Researcher: One lysine stands out at this site. It projects from a helix beside a strand rich in threonine and serine, and it gives a binder a positive charge to aim at. The target is the Peptidase A2 domain-containing protein from an Acidobacteriota bacterium, possibly one domain of it, and the binder is an 84-residue minibinder.
Target sequence: MAEQLTFDVKHIYPDDVDGITLEVILISGTTSTRTKAKLDCGADHCIFSREVGLKLGIDIESGLPKRMSSLTGTLDTFGHEITIQVAGIALHSVVYFAKHAGLPRNLLGRHGCIRQMFVGLVDYDNTLYLSPYSR
Starting binder sequence: GPPIDARAQLARPVDDDADDDDEPTFFVVTVDGRYAEDDPAFQAFVAANKAEARRLRATYLLVPYIRAGGSDRRQVLQYRIDNQ

Predicted starting complex, target first:
């Protein structure tokens, strides 16, 4: 009947930015870097800029190639196994780094992020609730 | 090693993250498998790794591996990606 979910994390996001933005830490091997990404349930994958991948010391083109389509064209990316830390939650993920520079924003998508969590959104309050998925 | 199937690794911020001089080193513990939170062996494993992170002056991160216990680890990772 009624469903109840319990969340480990409550995150307040700014009202004055485009979309729901979170600080994330990406970890590859012995290297980490902090950046920002938009939580985007309309994105199938986590997509980060070429520049972030280079900071991590990643050989970007050695990853799993994936061409992604959007309203503005196609985006060539390469997938790499990455630990994502977001709101204190650590996730094992495959993150796709853009082949070319200039990606306008980093995305936390369904695969590699959202599907690994319980996610509650009360956007009127600028509030995001998160827990690791545990079923 | 511990009875828990896991690995641990230090991860340091990139030198050119100059905006945050106090960004922590992470002690990253990746666990392969599902363990009950109230299992005494798992609780002891977590406590020992938190203590090690403190000794190393690192921030502890527990990373659950998302594999659901299948025999092919690549397929389990792609299963999580393929919208199952």
């Amino acid at each position: 009947m009624a469903e109840q979910l319990t969340f480990d994390v409550k995150h307040i996001y700014p009202d004055d930015v485009d979309g729901i933005t979170l600080e994330v830490i990406l970890i590859s091997g012995t290297t980490s870097t902090r950046t920002k990404a938009k939580l985007d349930c309309g994105a199938d994958h986590c997509i980060f800029s070429r520049e972030v991948g280079l900071k991590l010391g990643i050989d970007i083109e050695s990853g799993l190639p994936k061409r992604m389509s959007s309203l503005t064209g196609t985006l060539d990316t390469f997938g790499h196994e990455i630990t994502i830390q977001v709101a204190g939650i650590a996730l094992h993920s495959v993150v796709y780094f853009a082949k070319h520079a200039g990606l306008p924003r980093n995305l936390l998508g369904r695969h590699g992020c959202i599907r690994q969590m319980f996610v509650g959104l009360v956007d009127y309050d600028n509030t995001l609730y998160l827990s690791p998925y545990s079923r | 090693g511990p009875p828990i199937d896991a690995r641990a690794q230090l991860a340091r911020p990139v030198d050119d993250d100059a905006d945050d001089d106090d960004e922590p080193t992470f002690f990253v513990v990746t666990v392969d498998g599902r363990y009950a939170e109230d299992d005494p062996a798992f609780q002891a494993f977590v406590a020992a790794n938190k203590a090690e992170a403190r000794r190393l002056r690192a921030t502890y991160l527990l990373v659950p591996y998302i594999r659901a216990g299948g025999s092919d680890r690549r397929q389990v990772l792609q299963y999580r990606i393929d919208n199952q």
How does the starting design sit there?

Modeller: Everything here, poses and outcomes alike, is computed rather than measured: each change in binding reflects how favourably a structure prediction model rates that variant's interface. The lysine is the target's Lys55, and binder Asp17 forms a salt bridge with it while hydrogen-bonding to target Thr33. Nearby, the binder's first strand runs along target Gly29 to Ser32, with backbone hydrogen bonds from Arg12 to Thr30 and Ser32. Binder Phe26 covers target Ile25 and Ile27, and binder Leu61, Val63 and Tyr65 lie over target Thr83, Gln85 and His92.

Researcher: Take V14Y first. Val14 sits in the loop after strand 1, and its backbone hydrogen-bonds with the backbone of target Ser32. What does a large aromatic ring do there?

Modeller: A large predicted loss. The model no longer settles on a pose, so there are no new contacts to read, and the starting design remains the best design so far. The ring's bulk probably fits poorly so close to the target strand.

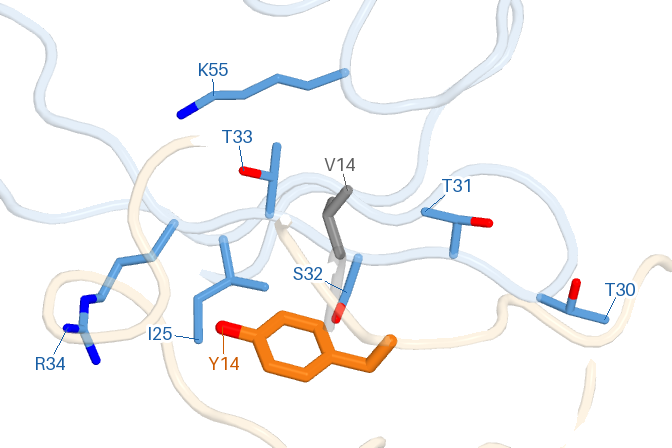
V14Y laid onto the earlier design's pose, near target Thr31, Ser32, Thr33 and Lys55, with the old side chain gray, the new one orange and the target's residues blue. Dashes in these pictures mark polar contacts in a single prediction; a bond that most other predictions lack is treated as absent in the text.

Researcher: And Q43R, on the binder's first helix? Gln43 has no steady contact with the target.

Modeller: Predicted affinity is essentially unchanged, so the mutation is not kept. Arg43 finds no steady contact either. The likely reason is distance: the added charge is too far from the target to matter.

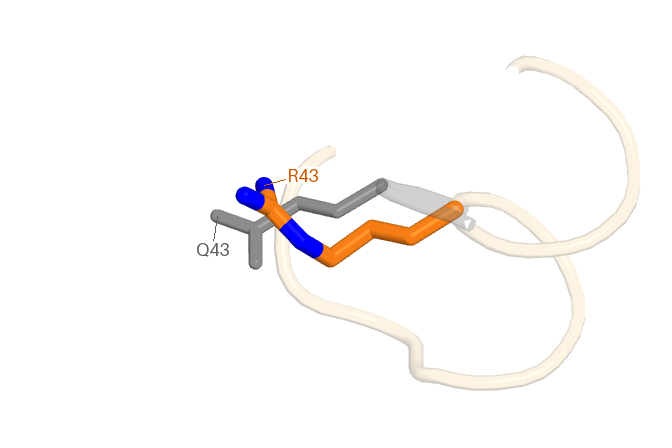
Q43R on helix 1 of the binder, with no target residue close enough to be drawn.

Researcher: Back to strand 1, then. Ala11 rests against target Thr30. What does A11T change?

Modeller: Predicted affinity falls sharply, and the best design so far stands. Yet Thr11 touches more than alanine did: target Ile27, Thr30, Thr31 and Ser32, plus a hydrogen bond to the backbone of Gly29. The whole pose shifts, however, and Asp17 loses both its hydrogen bond to Thr33 and its salt bridge with Lys55. Perhaps even this small increase in size pushes the strand out of register with its other partners.

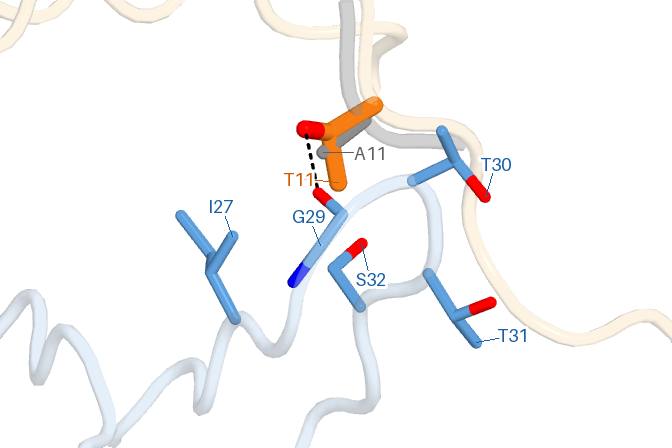
A11T beside target Ile27, Gly29, Thr30, Thr31 and Ser32.

Researcher: Position 14 again, with V14Q: a polar side chain in place of valine, and no ring.

Modeller: This one comes out level with the best design so far, which is retained. The backbone pairing with Ser32 survives, and Gln14 lies against target Thr33 and Lys55. Asp17 loses its salt bridge with that same lysine, so a new contact may simply be offsetting an old one.

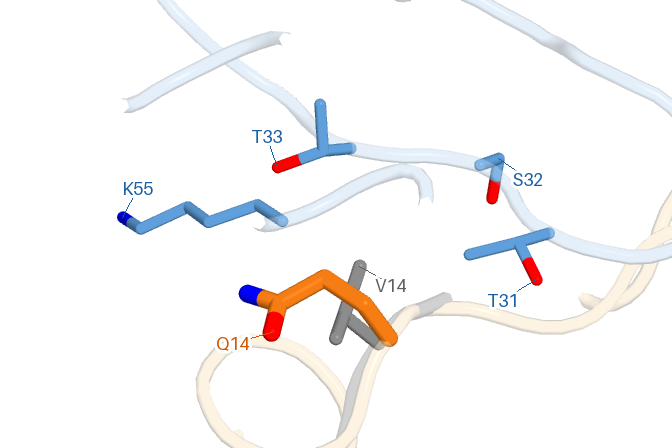
V14Q beside target Thr31, Ser32, Thr33 and Lys55.

Researcher: What about A11R? It puts a long, positively charged side chain where Ala11 meets Thr30.

Modeller: It is expected to reduce affinity severely. No reliable pose emerges, and the mutation is dropped. Arginine is far larger than alanine, and size is the likely problem, since threonine was already costly here.

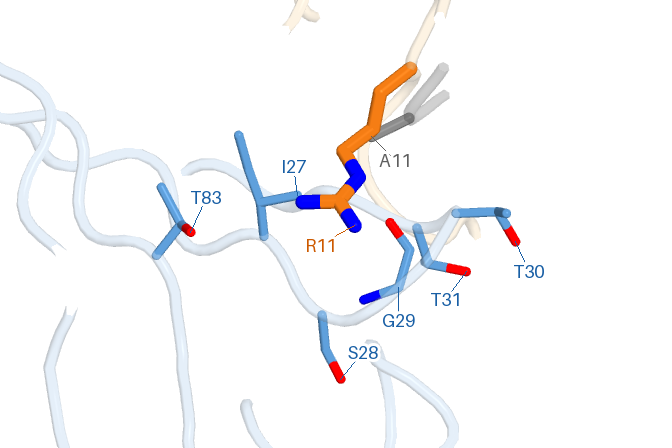
A11R laid onto the earlier design's pose, near target Ile27, Gly29, Thr30, Thr31 and Thr83.

Researcher: Now strand 3. Leu61 lies against target Gln85. How does L61E fare?

Modeller: Badly: a large predicted loss, with the binder no longer placed dependably on the target. The best design so far keeps its leucine. The mutation swaps a greasy side chain for a charged one, which probably suits this partly buried position poorly.

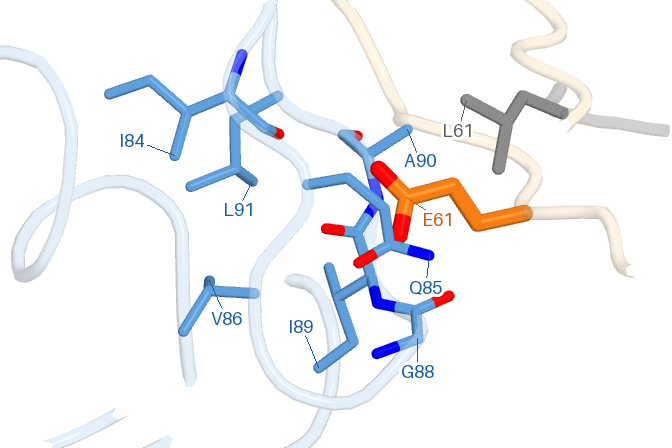
L61E laid onto the earlier design's pose, near target Gln85, Gly88, Ala90 and Leu91.

Researcher: L77Y is on strand 4, where Leu77 makes no steady contact with the target. Does it matter?

Modeller: It does, in the prediction. Affinity is expected to drop steeply, and the pose is lost, so Leu77 stays. The contacts don't explain this. One possibility is that Leu77 helps hold the binder's own fold together and that tyrosine, larger and more polar, disturbs it.

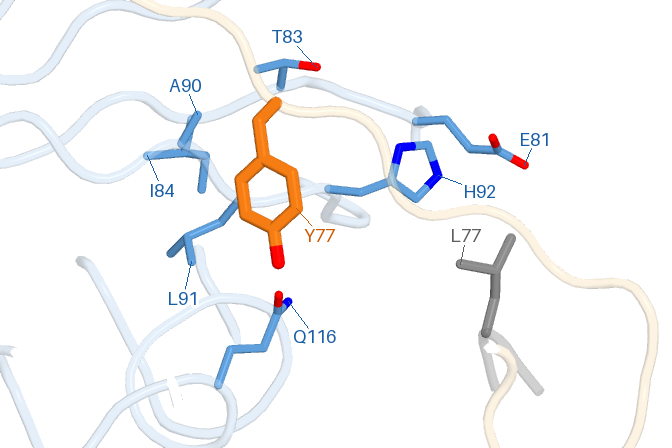
L77Y laid onto the earlier design's pose, near target Glu81, Thr83, Leu91, His92 and Gln116.

Researcher: Gln9, at the start of strand 1, lies over target Gly29 and Thr30. Try Q9D.

Modeller: Another steep fall in predicted affinity, with no dependable pose to examine; the best design so far is unchanged. Aspartate is shorter than glutamine and brings a negative charge, so it probably cannot cover the same surface as well.

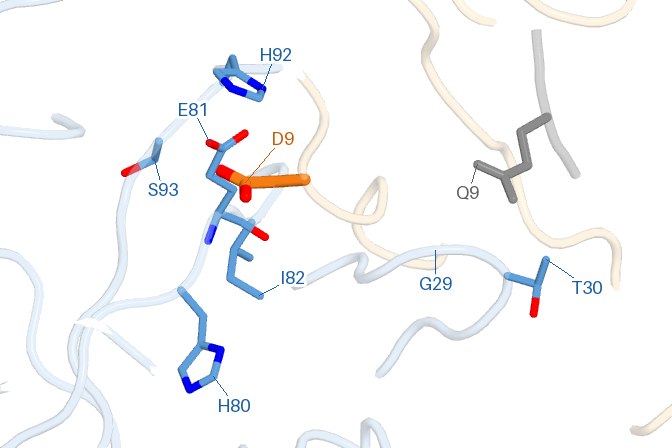
Q9D laid onto the earlier design's pose, near target Gly29, Thr30, Glu81 and His92.

Researcher: Phe26 covers target Ile25, Ile27 and Ser32. F26W would keep an aromatic side chain but make it bigger.

Modeller: The model gives a large predicted loss and cannot place the binder consistently, so phenylalanine is kept. Aromatic character alone evidently isn't enough in the model. The extra size of tryptophan may be more than this spot can accommodate.

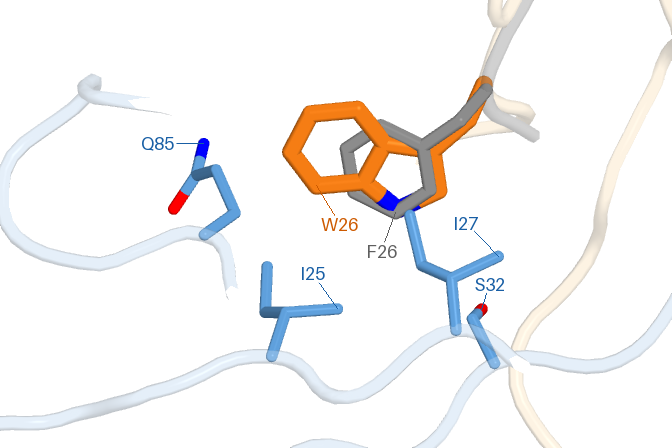
F26W laid onto the earlier design's pose, near target Ile25, Ile27, Ser32 and Gln85.

Researcher: Next, Q78F on strand 4. Gln78 has no steady target contact in this design.

Modeller: Predicted affinity collapses and the pose goes with it; Q78F is not carried forward. With no contact lost on paper, the cause is unclear. Replacing a polar side chain with a bulky greasy one may upset the strand or its surroundings.

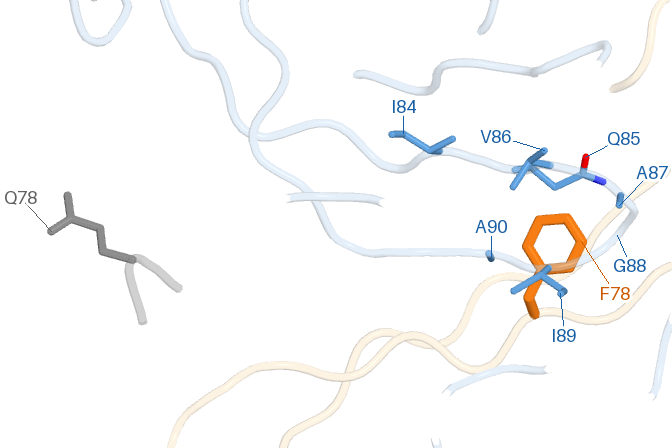
Q78F laid onto the earlier design's pose, near target Gln85, Gly88, Ile89 and Ala90.

Researcher: And A11E, a negative charge at the alanine that meets Thr30?

Modeller: It too is expected to reduce affinity greatly, and no trustworthy pose remains. Ala11 stays. Threonine, arginine and glutamate differ in charge, but all are larger than alanine, which again points to size.

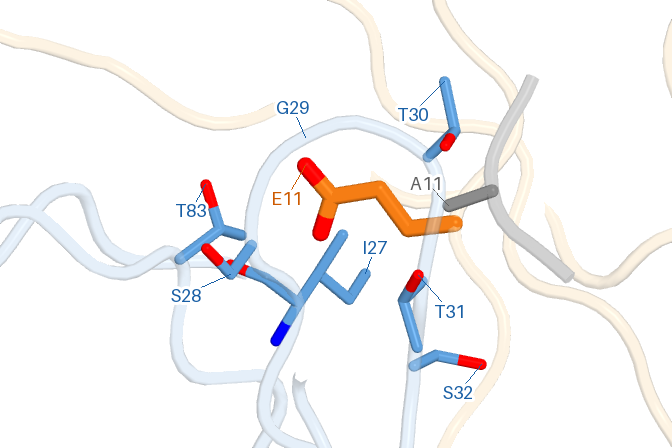
A11E laid onto the earlier design's pose, near target Ile27, Thr30, Thr31, Ser32 and Thr83.

Researcher: I81F is near the binder's C-terminal end, in a loop. Ile81 has no steady target contact.

Modeller: No meaningful change is predicted, so the best design so far is still the starting one. Phe81 makes no steady contact. The pose does shift, and Leu61 picks up target Ala90, but that brings no visible benefit. Swapping one greasy side chain for another away from the interface is probably close to neutral.

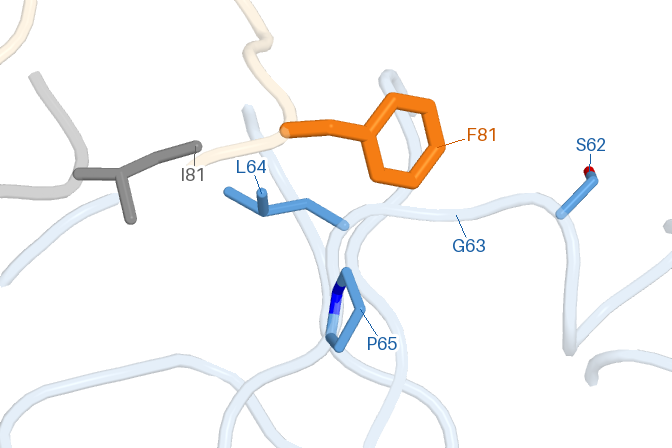
I81F, with the old binder laid onto the new pose, near target Ser62, Gly63, Leu64 and Pro65.

Researcher: Return to Leu61, which rests on Gln85. L61F stays greasy but adds a ring.

Modeller: A large predicted loss, and once more no settled pose, so leucine remains. Here the greasy character is preserved, which suggests that the side chain's size and shape matter as well.

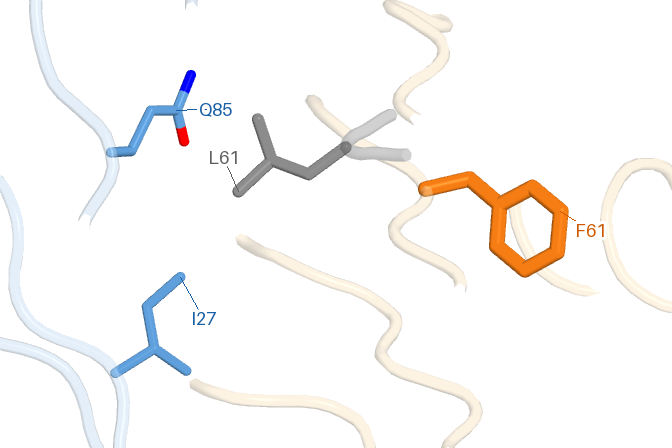
L61F near target Ile27 and Gln85.

Researcher: F26K, then: a flexible, positively charged side chain where Phe26 sits over Ile25, Ile27 and Ser32.

Modeller: Predicted affinity falls far below that of the best design so far, and the binding pose is lost. Lysine's charge is probably a poor match for a surface with two isoleucines.

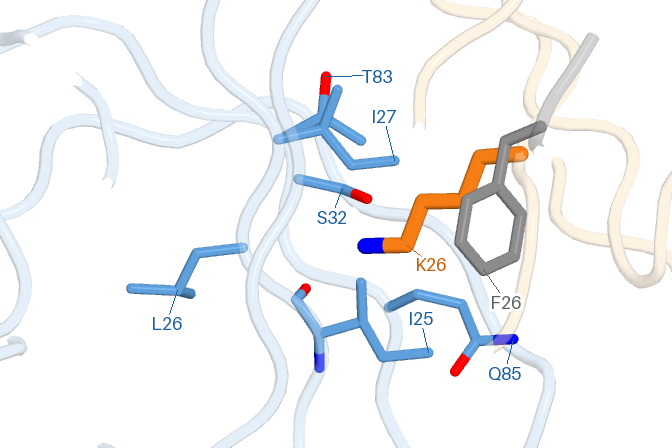
F26K laid onto the earlier design's pose, near target Ile25, Ile27, Ser32, Thr83 and Gln85.

Researcher: Pro64 is in strand 3, only grazing target Ala90 and His92. What does P64I do?

Modeller: It brings a large predicted gain, and P64I becomes the best design so far. Ile64 now sits against target Thr83 and His92. The pose shifts too: Val14 reaches Thr31, Pro24 reaches Ile25 and Phe26 reaches Gln85. In exchange, Gln9 lets go of Thr30, Val28 of Ile27, and Asp17 of its salt bridge with Lys55. Isoleucine suits a strand much better than proline does, which may be why the interface settles more favourably.

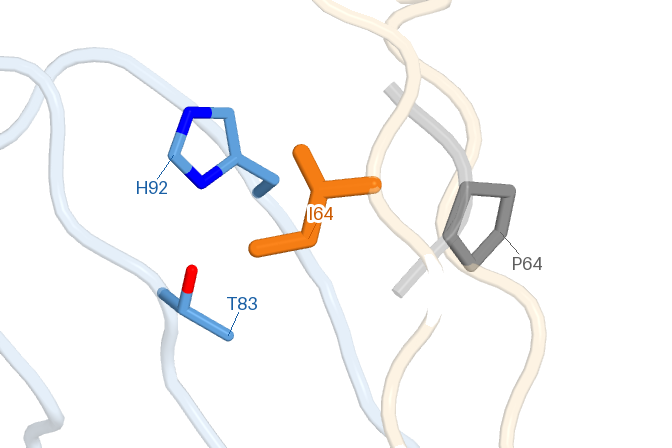
P64I, with the old binder laid onto the new pose, near target Thr83 and His92.

Researcher: So P64I is now carried forward. Add I66R to it. Ile66 touched target Gln116 in the starting design; does it still?

Modeller: Not steadily, after that shift. The mutation gives a further predicted gain, a plain one, so P64I/I66R is now the best design so far. Arg66 itself makes no steady contact. Instead, binder Arg73 now hydrogen-bonds to Gln116 and lies against it, while Tyr60 loses Gln85 and Ile64 loses Thr83. The benefit therefore looks indirect, and the contacts don't show how position 66 produces it.

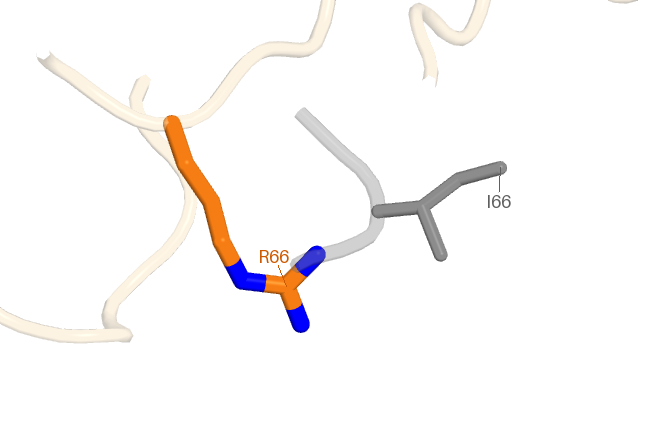
I66R, with the old binder laid onto the new pose and no target residue close enough to be drawn.

Researcher: On that background, F26R. Phe26 now covers Ile25, Ile27 and Gln85, and arginine could reach all three.

Modeller: It does reach them, and adds a hydrogen bond to Gln85, yet predicted affinity falls steeply. P64I/I66R stands. Ala11 loses Thr31 and Pro24 loses Ile25. As with lysine, a charge beside the two isoleucines is the likely cost, one that the new hydrogen bond doesn't repay.

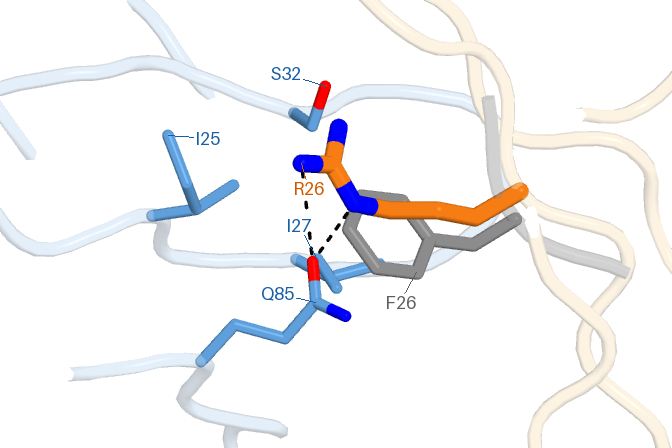
F26R near target Ile25, Ile27, Ser32 and Gln85.

Researcher: And R7T, at the start of strand 1? Arg7 has no steady contact with the target.

Modeller: Predicted affinity holds steady, and the mutation is not adopted. Thr7 makes no steady contact either, so losing a charge here probably goes unnoticed by the target.

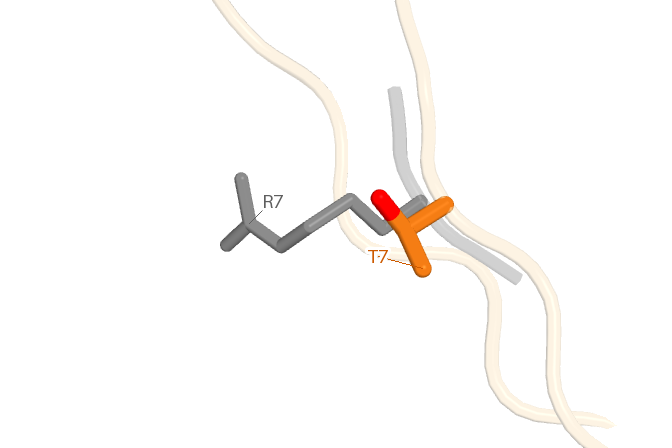
R7T on strand 1 of the binder, with no target residue close enough to be drawn.

Researcher: Which design ends up best overall, and what does its interface look like?

Modeller: It is P64I/I66R, with a large predicted gain over the starting design.
Final binder sequence: GPPIDARAQLARPVDDDADDDDEPTFFVVTVDGRYAEDDPAFQAFVAANKAEARRLRATYLLVIYRRAGGSDRRQVLQYRIDNQ

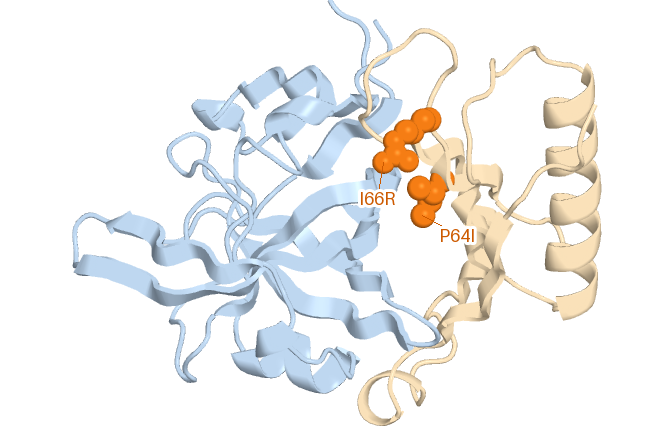
The whole final complex, with the target pale blue, the binder pale orange and the side chains that differ from the start, Ile64 and Arg66, as orange spheres.

Researcher: What, then, does this target want from a binder?

Modeller: The predictions favor a strand laid along target Thr30 to Ser32, held by the backbone of Arg12 and Val14. Position 11 needs to stay small: alanine outdoes threonine, arginine and glutamate, even though threonine adds contacts. Position 14 accepts valine or glutamine but not tyrosine. At position 9, glutamine is favored over aspartate.

Over Ile25 and Ile27, position 26 wants phenylalanine; tryptophan, lysine and arginine all cost heavily. Position 61 prefers leucine to glutamate or phenylalanine. At position 64, isoleucine beside His92 is strongly favored over proline.

Charges do better around the rim. In the final model, binder Asp17 hydrogen-bonds to Thr33 and to the backbone of Arg34, Glu23 pairs with Arg34, and Arg74 pairs with Glu81. The Lys55 salt bridge is absent there, so it seems dispensable. Arg73 meets Gln116, while Gln78 hydrogen-bonds to Gln85 and the backbone of Gly88. These rim residues, Gln78 aside, were never varied, so their individual worth is untested.

Finally, avoid treating residues without contacts as free to change. Positions 7, 43 and 81 tolerated their mutations, but L77Y and Q78F were costly, and I66R helped without touching the target. More contacts don't guarantee a better prediction either, as A11T and F26R both show.